# A nanobody against a Ferroplasma effector-binding domain protein

The surface covered by this nanobody spanned helices, strands and adjoining loops, with aromatic and aliphatic side chains lying among several acidic ones. It belonged to the integron-associated effector binding protein domain-containing protein of Ferroplasma sp. Type II.

Target sequence: MRYLIDTDVKLIGLKSPDGPVSAGKTFDNLERKLLSLKGRKFYGLSKLEGDNLTYFACVKVQEEDASKLGLQEIVLPKGEYEREVIVDWEEHIDQISEQFEKMESKNIVDPQRFFVEYYRSRKELILMVPIK

Starting nanobody sequence: QVQLVESGGGSVQAGGSLRLSCAASGSTSNIFAMGWYRQAPGKQRELVAAILPGRLTSYADFVKGRFTISRDNAKNTVYLQMNSLKPEDTAVYYCKAIVRSPTSPYDFYDYWGQGTQVTVSS

Co-folded model of the target and the binder:
């Protein structure tokens, strides 16, 4: 469904050194650098930058100073997205990539913004595709 | 597990065309991205083209509109249409897939094909 993010979302996180292949280690590193995991909602962001597929492991910023934690500031830009929810996502992980492909057929993708995996709860995974 | 099989390589004269195919088999529903890489003798392997969810494509600068990547999801096959070939395009071309684990959303694996030779003569 079409979804409007009306204000930039400020995130902190880490760039995965080998794109998606090192994402698991990057989330582990992010968890170790955070002062607490309580209430933290994780984001996986991906896009093509030049010749590379880039992946970031992120959380929404709270009161932290990213540089003091050894983390980067990352902005999830405002704008229009195609948005879908996978309910009970831990039982449907094998559907994530297929769901992204289904979302592509509806609109022109904006190559300047991220594909988003937002792990909102243990029940809900939100997928977003940036659209023009 | 995903297996990748390239085909369509061969010899052509400069200015010619070739179409490479990469057929994926196995756990293909978890493919996150696919792409083509090439390696010329004495050089490092380099990205040629990639295709992501949302039909987003990316090309290395040296392609300059000559190559087109496409995907047939029904056959789990990715193509590289190569037009206006130049002698400097001579290389082994490899297909790569990035596959998400079916049980862990943060775990991704690279799979490579065996490569197919493209030779472009003057």
């Amino acid at each position: 469904m079409r979804y409007l993010i009306d204000t930039d979302v400020k995130l902190i996180g880490l760039k995965s050194p080998d794109g998606p292949v090192s994402a698991g280690k990057t989330f582990d590193n992010l968890e170790r650098k955070l002062l607490s995991l309580k209430g933290r909602k994780f984001y996986g962001l991906s896009k093509l930058e030049g010749d590379n597929l880039t992946y970031f492991a992120c959380v929404k910023v709270q009161e932290e100073d990213a540089s003091k934690l050894g983390l980067q500031e990352i902005v999830l830009p405002k704008g229009e997205y195609e948005r879908e929810v996978i309910v009970d996502w831990e039982e449907h992980i094998d559907q994530i990539s297929e769901q992204f492909e289904k979302m592509e057929s509806k609109n022109i993708v904006d190559p300047q913004r991220f594909f988003v995996e937002y792990y909102r709860s243990r029940k809900e995974l939100i997928l977003m595709v940036p659209i023009k | 597990q995903v297996q990748l099989v390239e085909s369509g390589g061969g010899s052509v004269q400069a200015g010619g065309s070739l179409r490479l195919s990469c057929a994926a088999s196995g756990s293909t529903s978890n493919i996150f991205a696919m792409g083509w890489y090439r390696q010329a003798p004495g050089k490092q392997r380099e990205l040629v083209a990639a295709i992501l969810p949302g039909r987003l494509t990316s090309y290395a600068d040296f392609v300059k509109g000559r190559f087109t990547i496409s995907r047939d999801n029904a056959k789990n096959t990715v193509y590289l249409q190569m037009n206006s070939l130049k002698p400097e395009d001579t290389a082994v071309y490899y297909c790569k897939a990035i596959v998400r684990s079916p049980t862990s959303p943060y775990d991704f694996y690279d799979y490579w094909g065996q490569g197919t030779q493209v030779t472009v003569s003057s």

Nothing was measured in a laboratory: a model predicted the structures, and its assessment of each interface decided the outcome. Numbering runs sequentially along each chain, not by an antibody scheme. Each variant was made from the best design at that point, called the parent.

## CDR3 and the target's aromatic residues

P105L replaced a CDR3 proline that rested against the target's Trp89, Ile93 and Tyr119. In simulations of the complex, the variant bound far less favorably than the parent and was dropped. It could not be placed reliably on the target, so its contacts were unknown. Proline's compact ring may have suited this patch while also holding the loop in shape.

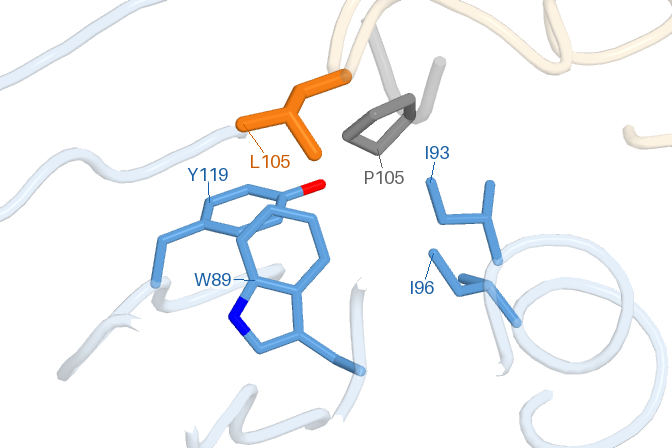
P105L laid onto the parent's pose, with the old side chain in gray, the new one in orange, and target Trp89, Ile93 and Tyr119 in blue. Throughout, dashed lines are the polar contacts of just the one model drawn; the text counts only contacts that most of the models share.

Y106N altered the next residue, a tyrosine that lay against target Phe27 and Tyr119 and shared a backbone hydrogen bond with Gly24. Predicted engagement of the target intensified, and this variant became the parent. Asn106 kept the backbone bond and the Phe27 contact, and it hydrogen-bonded to Tyr119. A small polar group may have fitted here more comfortably than a ring. Elsewhere, the binder's Leu52 traded contact with target Leu53 for Glu104.

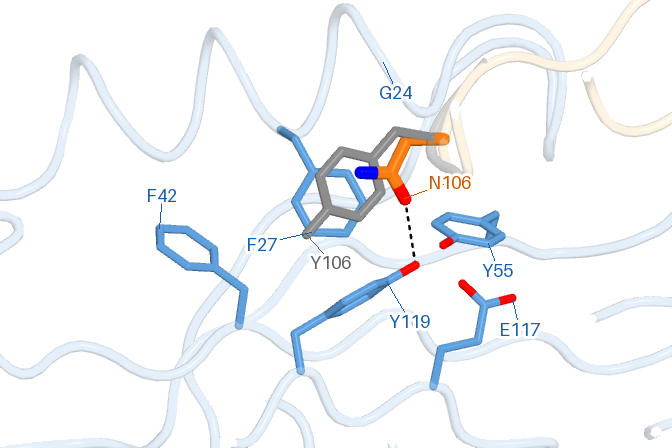
Y106N beside target Gly24, Phe27 and Tyr119.

F108E put glutamate in place of a phenylalanine that contacted target Pro20, Ala23 and Tyr55. With this change, the nanobody was predicted to rank far below the parent as a binder, so Phe108 stayed. No dependable binding arrangement emerged. Exchanging a broad nonpolar ring for a charge was probably costly on this largely hydrophobic patch.

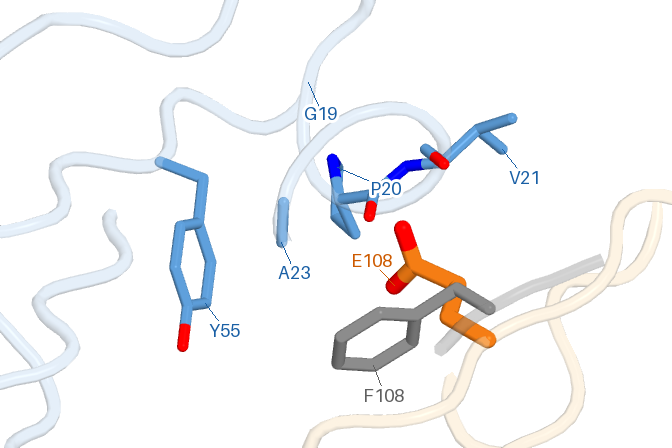
F108E laid onto the parent's pose, near target Pro20, Ala23 and Tyr55.

## CDR2 and the neighboring surface

P53L+D110E combined changes in CDR2 and CDR3. In the parent, Pro53 touched target Glu101, and Asp110 touched target Val21. Once both were introduced, the nanobody became a tighter binder in the model, and the pair was carried forward.

The binder's new Leu53 spread across target Ser97, Phe100, Glu101 and Phe115, whereas Glu110 only grazed Val21. Among other shifts, binder Phe32 reached target Ser46 and binder Leu52 returned to target Leu53, while binder Asn73 lost a hydrogen bond to Glu101. Broader packing at position 53 was a plausible explanation, but neither change was tested alone.

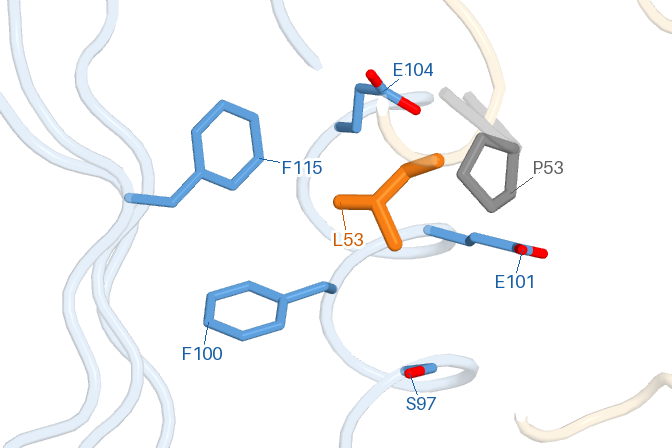
P53L with target Ser97, Phe100, Glu101 and Phe115.

Y59F removed the hydroxyl from a CDR2 tyrosine that only brushed target Gly50 and Asp51. The modelled binder held the target about as firmly as before, and the parent was kept. Phe59 made no consistent contact, suggesting that the hydroxyl had contributed little.

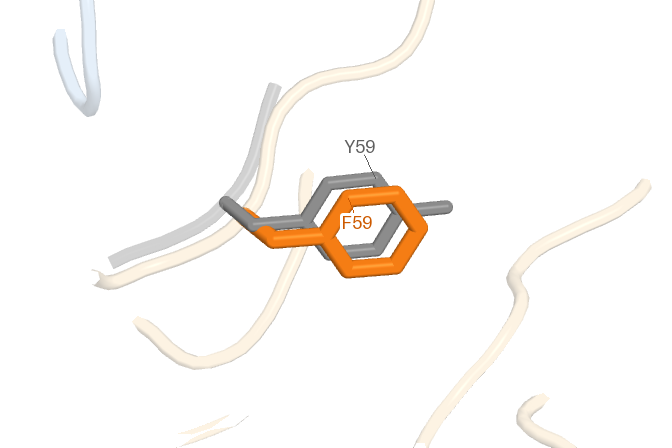
Y59F, with no target residue close enough to be drawn.

L53F placed an aromatic ring where the binder's leucine met target Ser97, Phe100, Glu101 and Phe115. Next to the parent, the variant was predicted to bind about equally well, and it was not adopted. Phenylalanine reached the same residues, so either large hydrophobic side chain seemed adequate. Binder Leu52 lost contact with target Leu53, and Asn106 lost its hydrogen bond to target Tyr119, without an evident net cost.

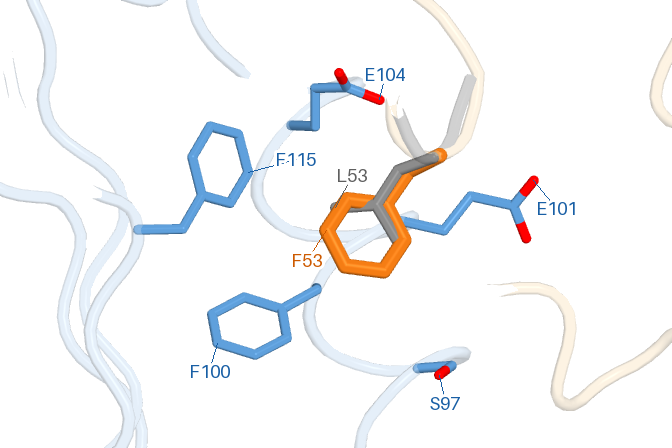
L53F with target Ser97, Phe100, Glu101 and Phe115.

L53N exchanged that same leucine, with the same contacts, for a polar residue of similar shape. The simulated complex formed less favorably than the parent's, so leucine remained. Asn53 still touched target Phe100 and Phe115 but no longer Ser97 or Glu101. Hydrogen bonds from binder Arg55 to the target's Ser105 backbone and from Asn106 to target Tyr119 also disappeared. An amide was probably a poorer partner for the target's phenyl rings than leucine or phenylalanine.

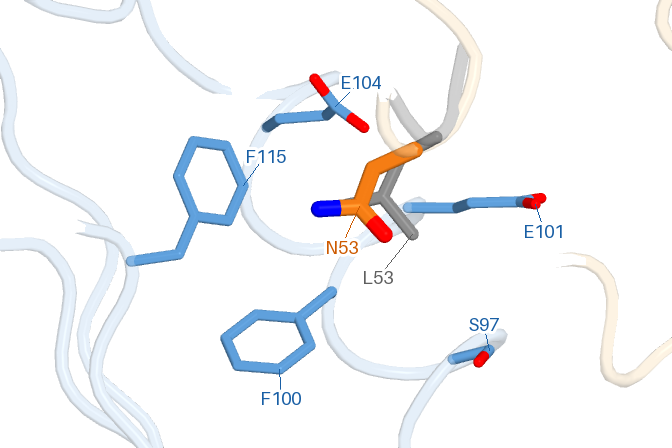
L53N with target Ser97, Phe100, Glu101 and Phe115.

## Along the target's acidic helix

S29R lengthened a CDR1 serine that lay just within reach of target Asp94, Ser97 and Glu98. Computed engagement persisted essentially unchanged, and the parent stood. Arg29 formed salt bridges with Asp94 and Glu98 and a hydrogen bond to the Asp94 backbone. These contacts brought no apparent benefit, perhaps because surface charge pairs must repay the cost of displacing water and immobilizing a flexible side chain.

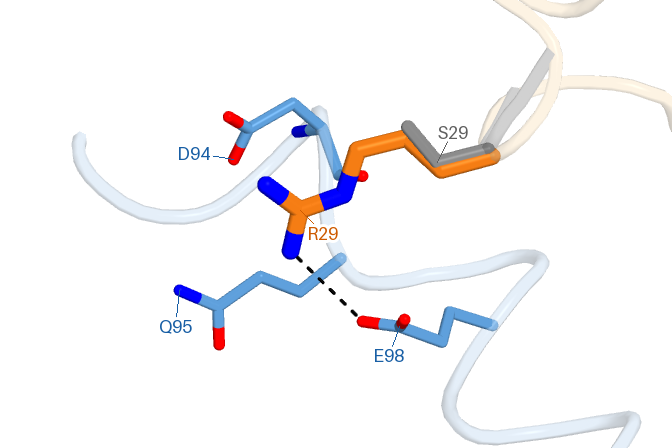
S29R near target Asp94, Gln95 and Glu98.

R55Y+S104G changed both CDR2 and CDR3. Arg55 had lain against target Glu104 and Ser105, with hydrogen bonds to each, while Ser104 had scarcely reached target Ile93. The variant was predicted to rank alongside the parent as a binder and was set aside. The binder's Tyr55 preserved the packing and the backbone hydrogen bond to Glu104, though not the bond to Ser105, and Gly104 remained marginal. Arginine's charge therefore seemed dispensable, unless the two changes offset each other.

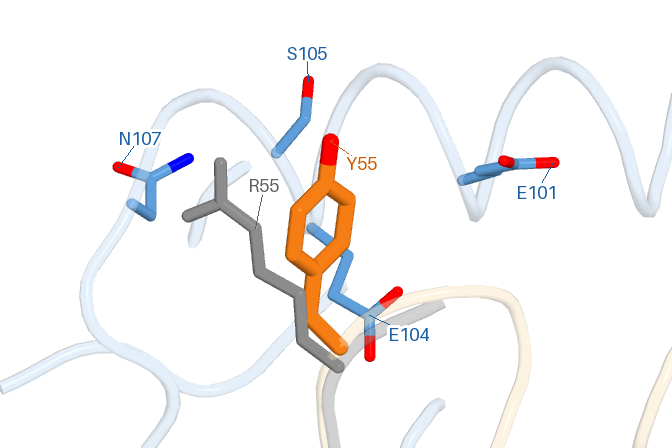
R55Y beside target Glu104 and Ser105.

## The flanks of CDR3

F108V substituted a small hydrophobic residue for the ring lying on target Pro20, Ala23 and Tyr55. Once it was introduced, the nanobody became a much weaker predicted binder, and the change was discarded. As with glutamate, the model found no trustworthy placement. Nonpolar character alone was apparently insufficient, and the patch probably needed phenylalanine's reach or flat face.

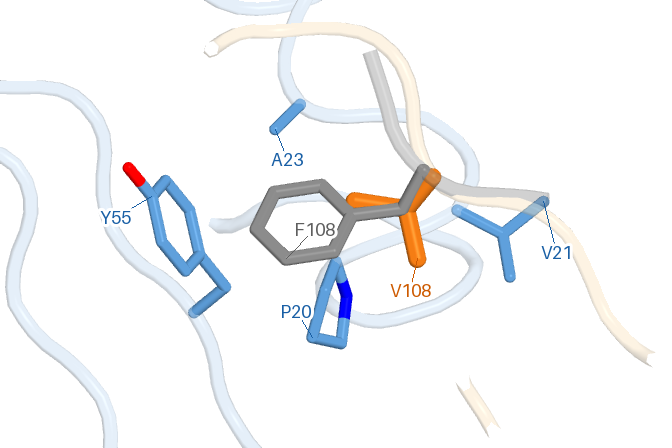
F108V laid onto the parent's pose, near target Pro20, Ala23 and Tyr55.

R100T shortened an arginine that ran along target Ile96 and formed a salt bridge with Glu117. In the prediction, the binder held the target far less firmly, so Arg100 was retained. Thr100 hydrogen-bonded to target Ser97 but made neither original contact, and binder Phe32 shifted from target Pro20 to Phe100. The new bond apparently could not replace a long side chain that supplied both packing and a complementary charge.

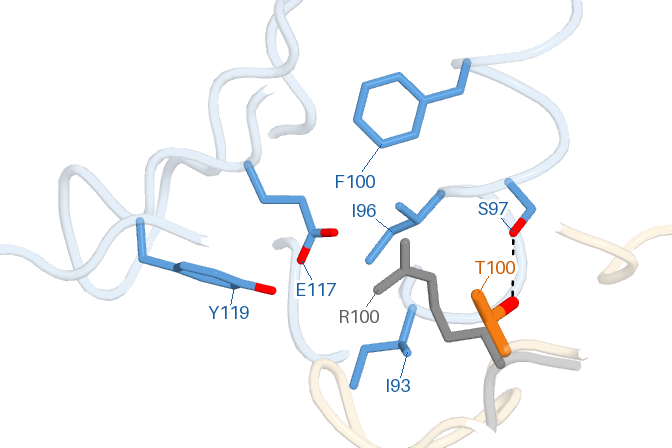
R100T with target Ile96, Ser97 and Glu117.

## The target's strands and the edges of the site

L56V trimmed a CDR2 leucine that touched target Leu48 and Pro111 and made a backbone hydrogen bond to Glu104. Compared with the parent, the variant was predicted to bind better, and it became the new parent. Val56 kept Leu48 and met Val109 and Phe115 in place of Pro111, while binder Ala50 also reached Leu48. The bond to Glu104 was lost, as were those from binder Arg55 to Glu104 and Ser105. The shorter side chain may have let CDR2 settle more snugly on the hydrophobic strands, outweighing those losses.

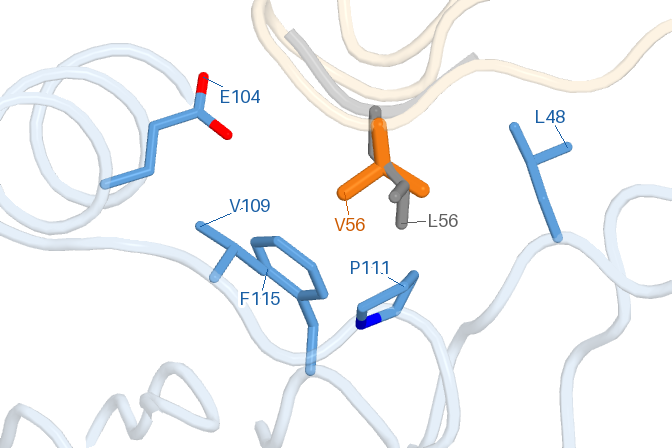
L56V among target Leu48, Val109, Pro111 and Phe115.

T103L enlarged a CDR3 threonine that only skimmed target Ile93. In simulations, the variant bound about as favorably as the parent, which was kept. Leu103 also made only glancing contact with Ile93, so its extra hydrophobic surface probably went unused.

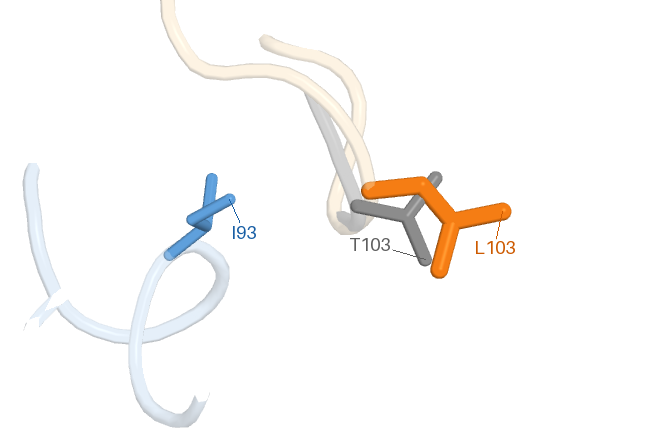
T103L near target Ile93.

L52G removed a CDR2 side chain nestled among target Leu48, Leu53 and Phe115. Predicted engagement waned sharply, and the variant was dropped. Gly52 made only faint contact with target Leu48 and Glu104. The binder's neighboring Leu53 also moved, leaving target Ser97, Phe100 and Glu101 and meeting Ser46. Leu52 thus seemed both to fill a hydrophobic space and to position its neighbor.

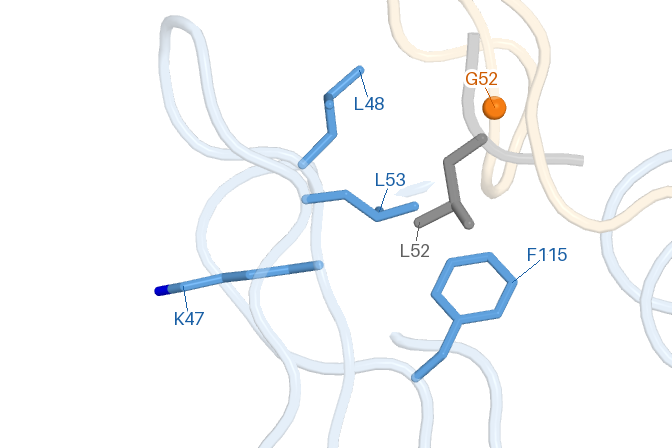
L52G with target Leu48, Leu53 and Phe115.

E110T took the charge from a CDR3 residue on the fringe of target Val21. With this change, the nanobody's expected binding ranked level with the parent's, and Glu110 stayed. Thr110 was similarly peripheral. Binder Ser29 and Asn30 gained hydrogen bonds to the target's backbone, and binder Ile98 lost contact with target Pro20, but the charge at position 110 seemed to matter little.

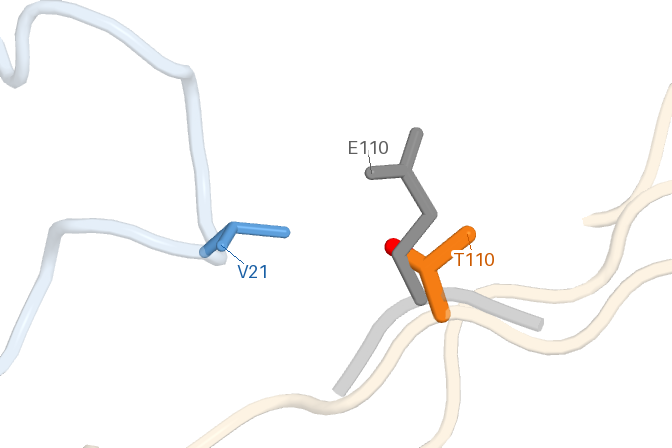
E110T near target Val21.

R55N+R100L replaced two arginines. In this parent, Arg55 leaned on target Glu104, while Arg100 touched target Ile96 and paired with Glu117. Once both changes were made, the nanobody became a far weaker binder in the model, and neither was kept.

Asn55 retained the Glu104 contact and added a backbone hydrogen bond to it. Leu100 still touched Ile96 but could form no salt bridge, and binder Phe32, Ala50 and Leu53 each lost some packing. Together with R100T, this pointed to the missing charge pair as the likely cause, although a contribution from R55N could not be excluded.

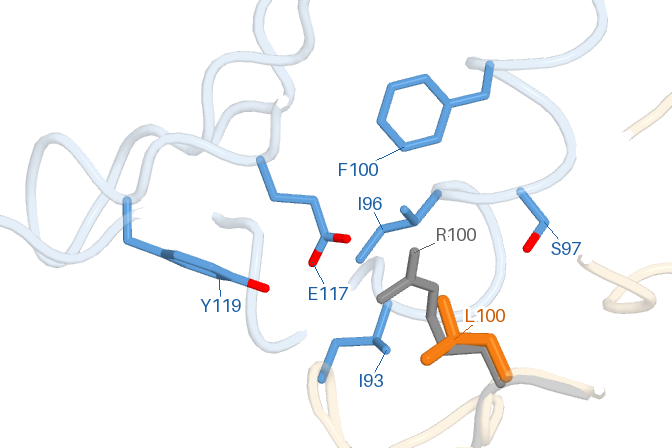
R100L with target Ile96 and Glu117.

L52N put an amide where the binder's leucine met target Leu48, Leu53 and Phe115. The modelled binder held the target much less firmly, and the parent was retained. Asn52 kept only Leu48, while binder Leu53 lost target Ser97 and binder Val56 lost target Phe115. Since both glycine and asparagine fared poorly, this position appeared to need bulk that was also nonpolar.

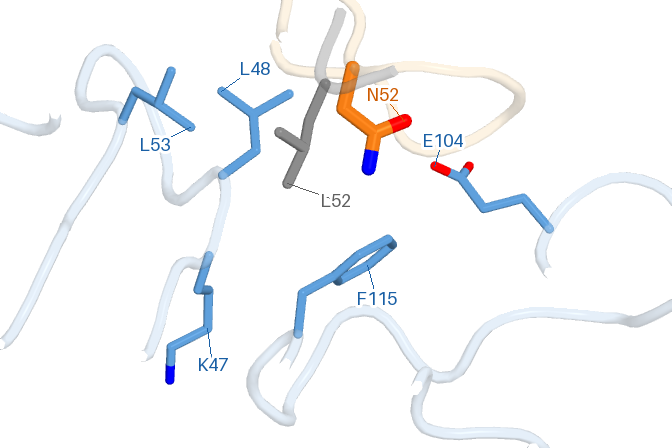
L52N with target Leu48, Leu53 and Phe115.

## The interface as a whole

The best design carried P53L+L56V+Y106N+D110E and was predicted to bind far better than the starting nanobody, with a confidently modelled interface.

Final sequence: QVQLVESGGGSVQAGGSLRLSCAASGSTSNIFAMGWYRQAPGKQRELVAAILLGRVTSYADFVKGRFTISRDNAKNTVYLQMNSLKPEDTAVYYCKAIVRSPTSPNDFYEYWGQGTQVTVSS

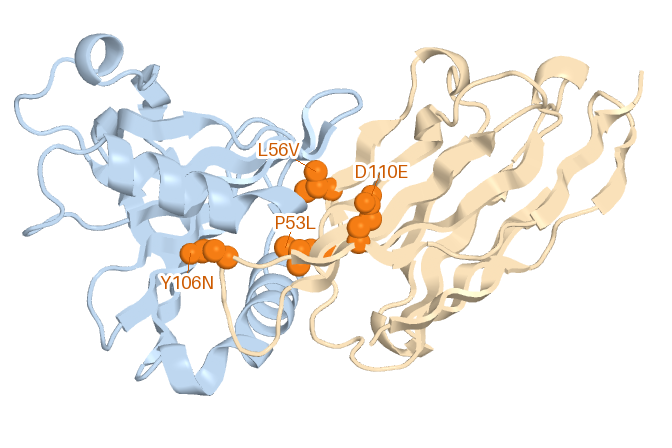
The whole final complex, with the target in pale blue, the binder in pale orange, and the side chains that differ from the start as orange spheres.

The predictions favored a hydrophobic CDR2 against target Leu48, Leu53, Phe100 and Phe115. On the binder, that meant leucine at 52, leucine or phenylalanine at 53, and the shorter valine at 56. In CDR3 they favored Arg100 reaching target Glu117, Pro105 against target Trp89, Ile93 and Tyr119, and Phe108 over target Pro20, Ala23 and Tyr55. Asparagine was preferred to tyrosine at 106, although its hydrogen bond to target Tyr119 did not persist in the final design.

Changes at binder positions 29, 59, 103 and 110, when tested alone, made little predicted difference, even where they added salt bridges. The changes to avoid, by these predictions, were putting a polar side chain such as asparagine at 52 or 53, shrinking Leu52 or Phe108, placing a charge at 108, exchanging Pro105 for leucine, and giving up the long, positively charged side chain at 100.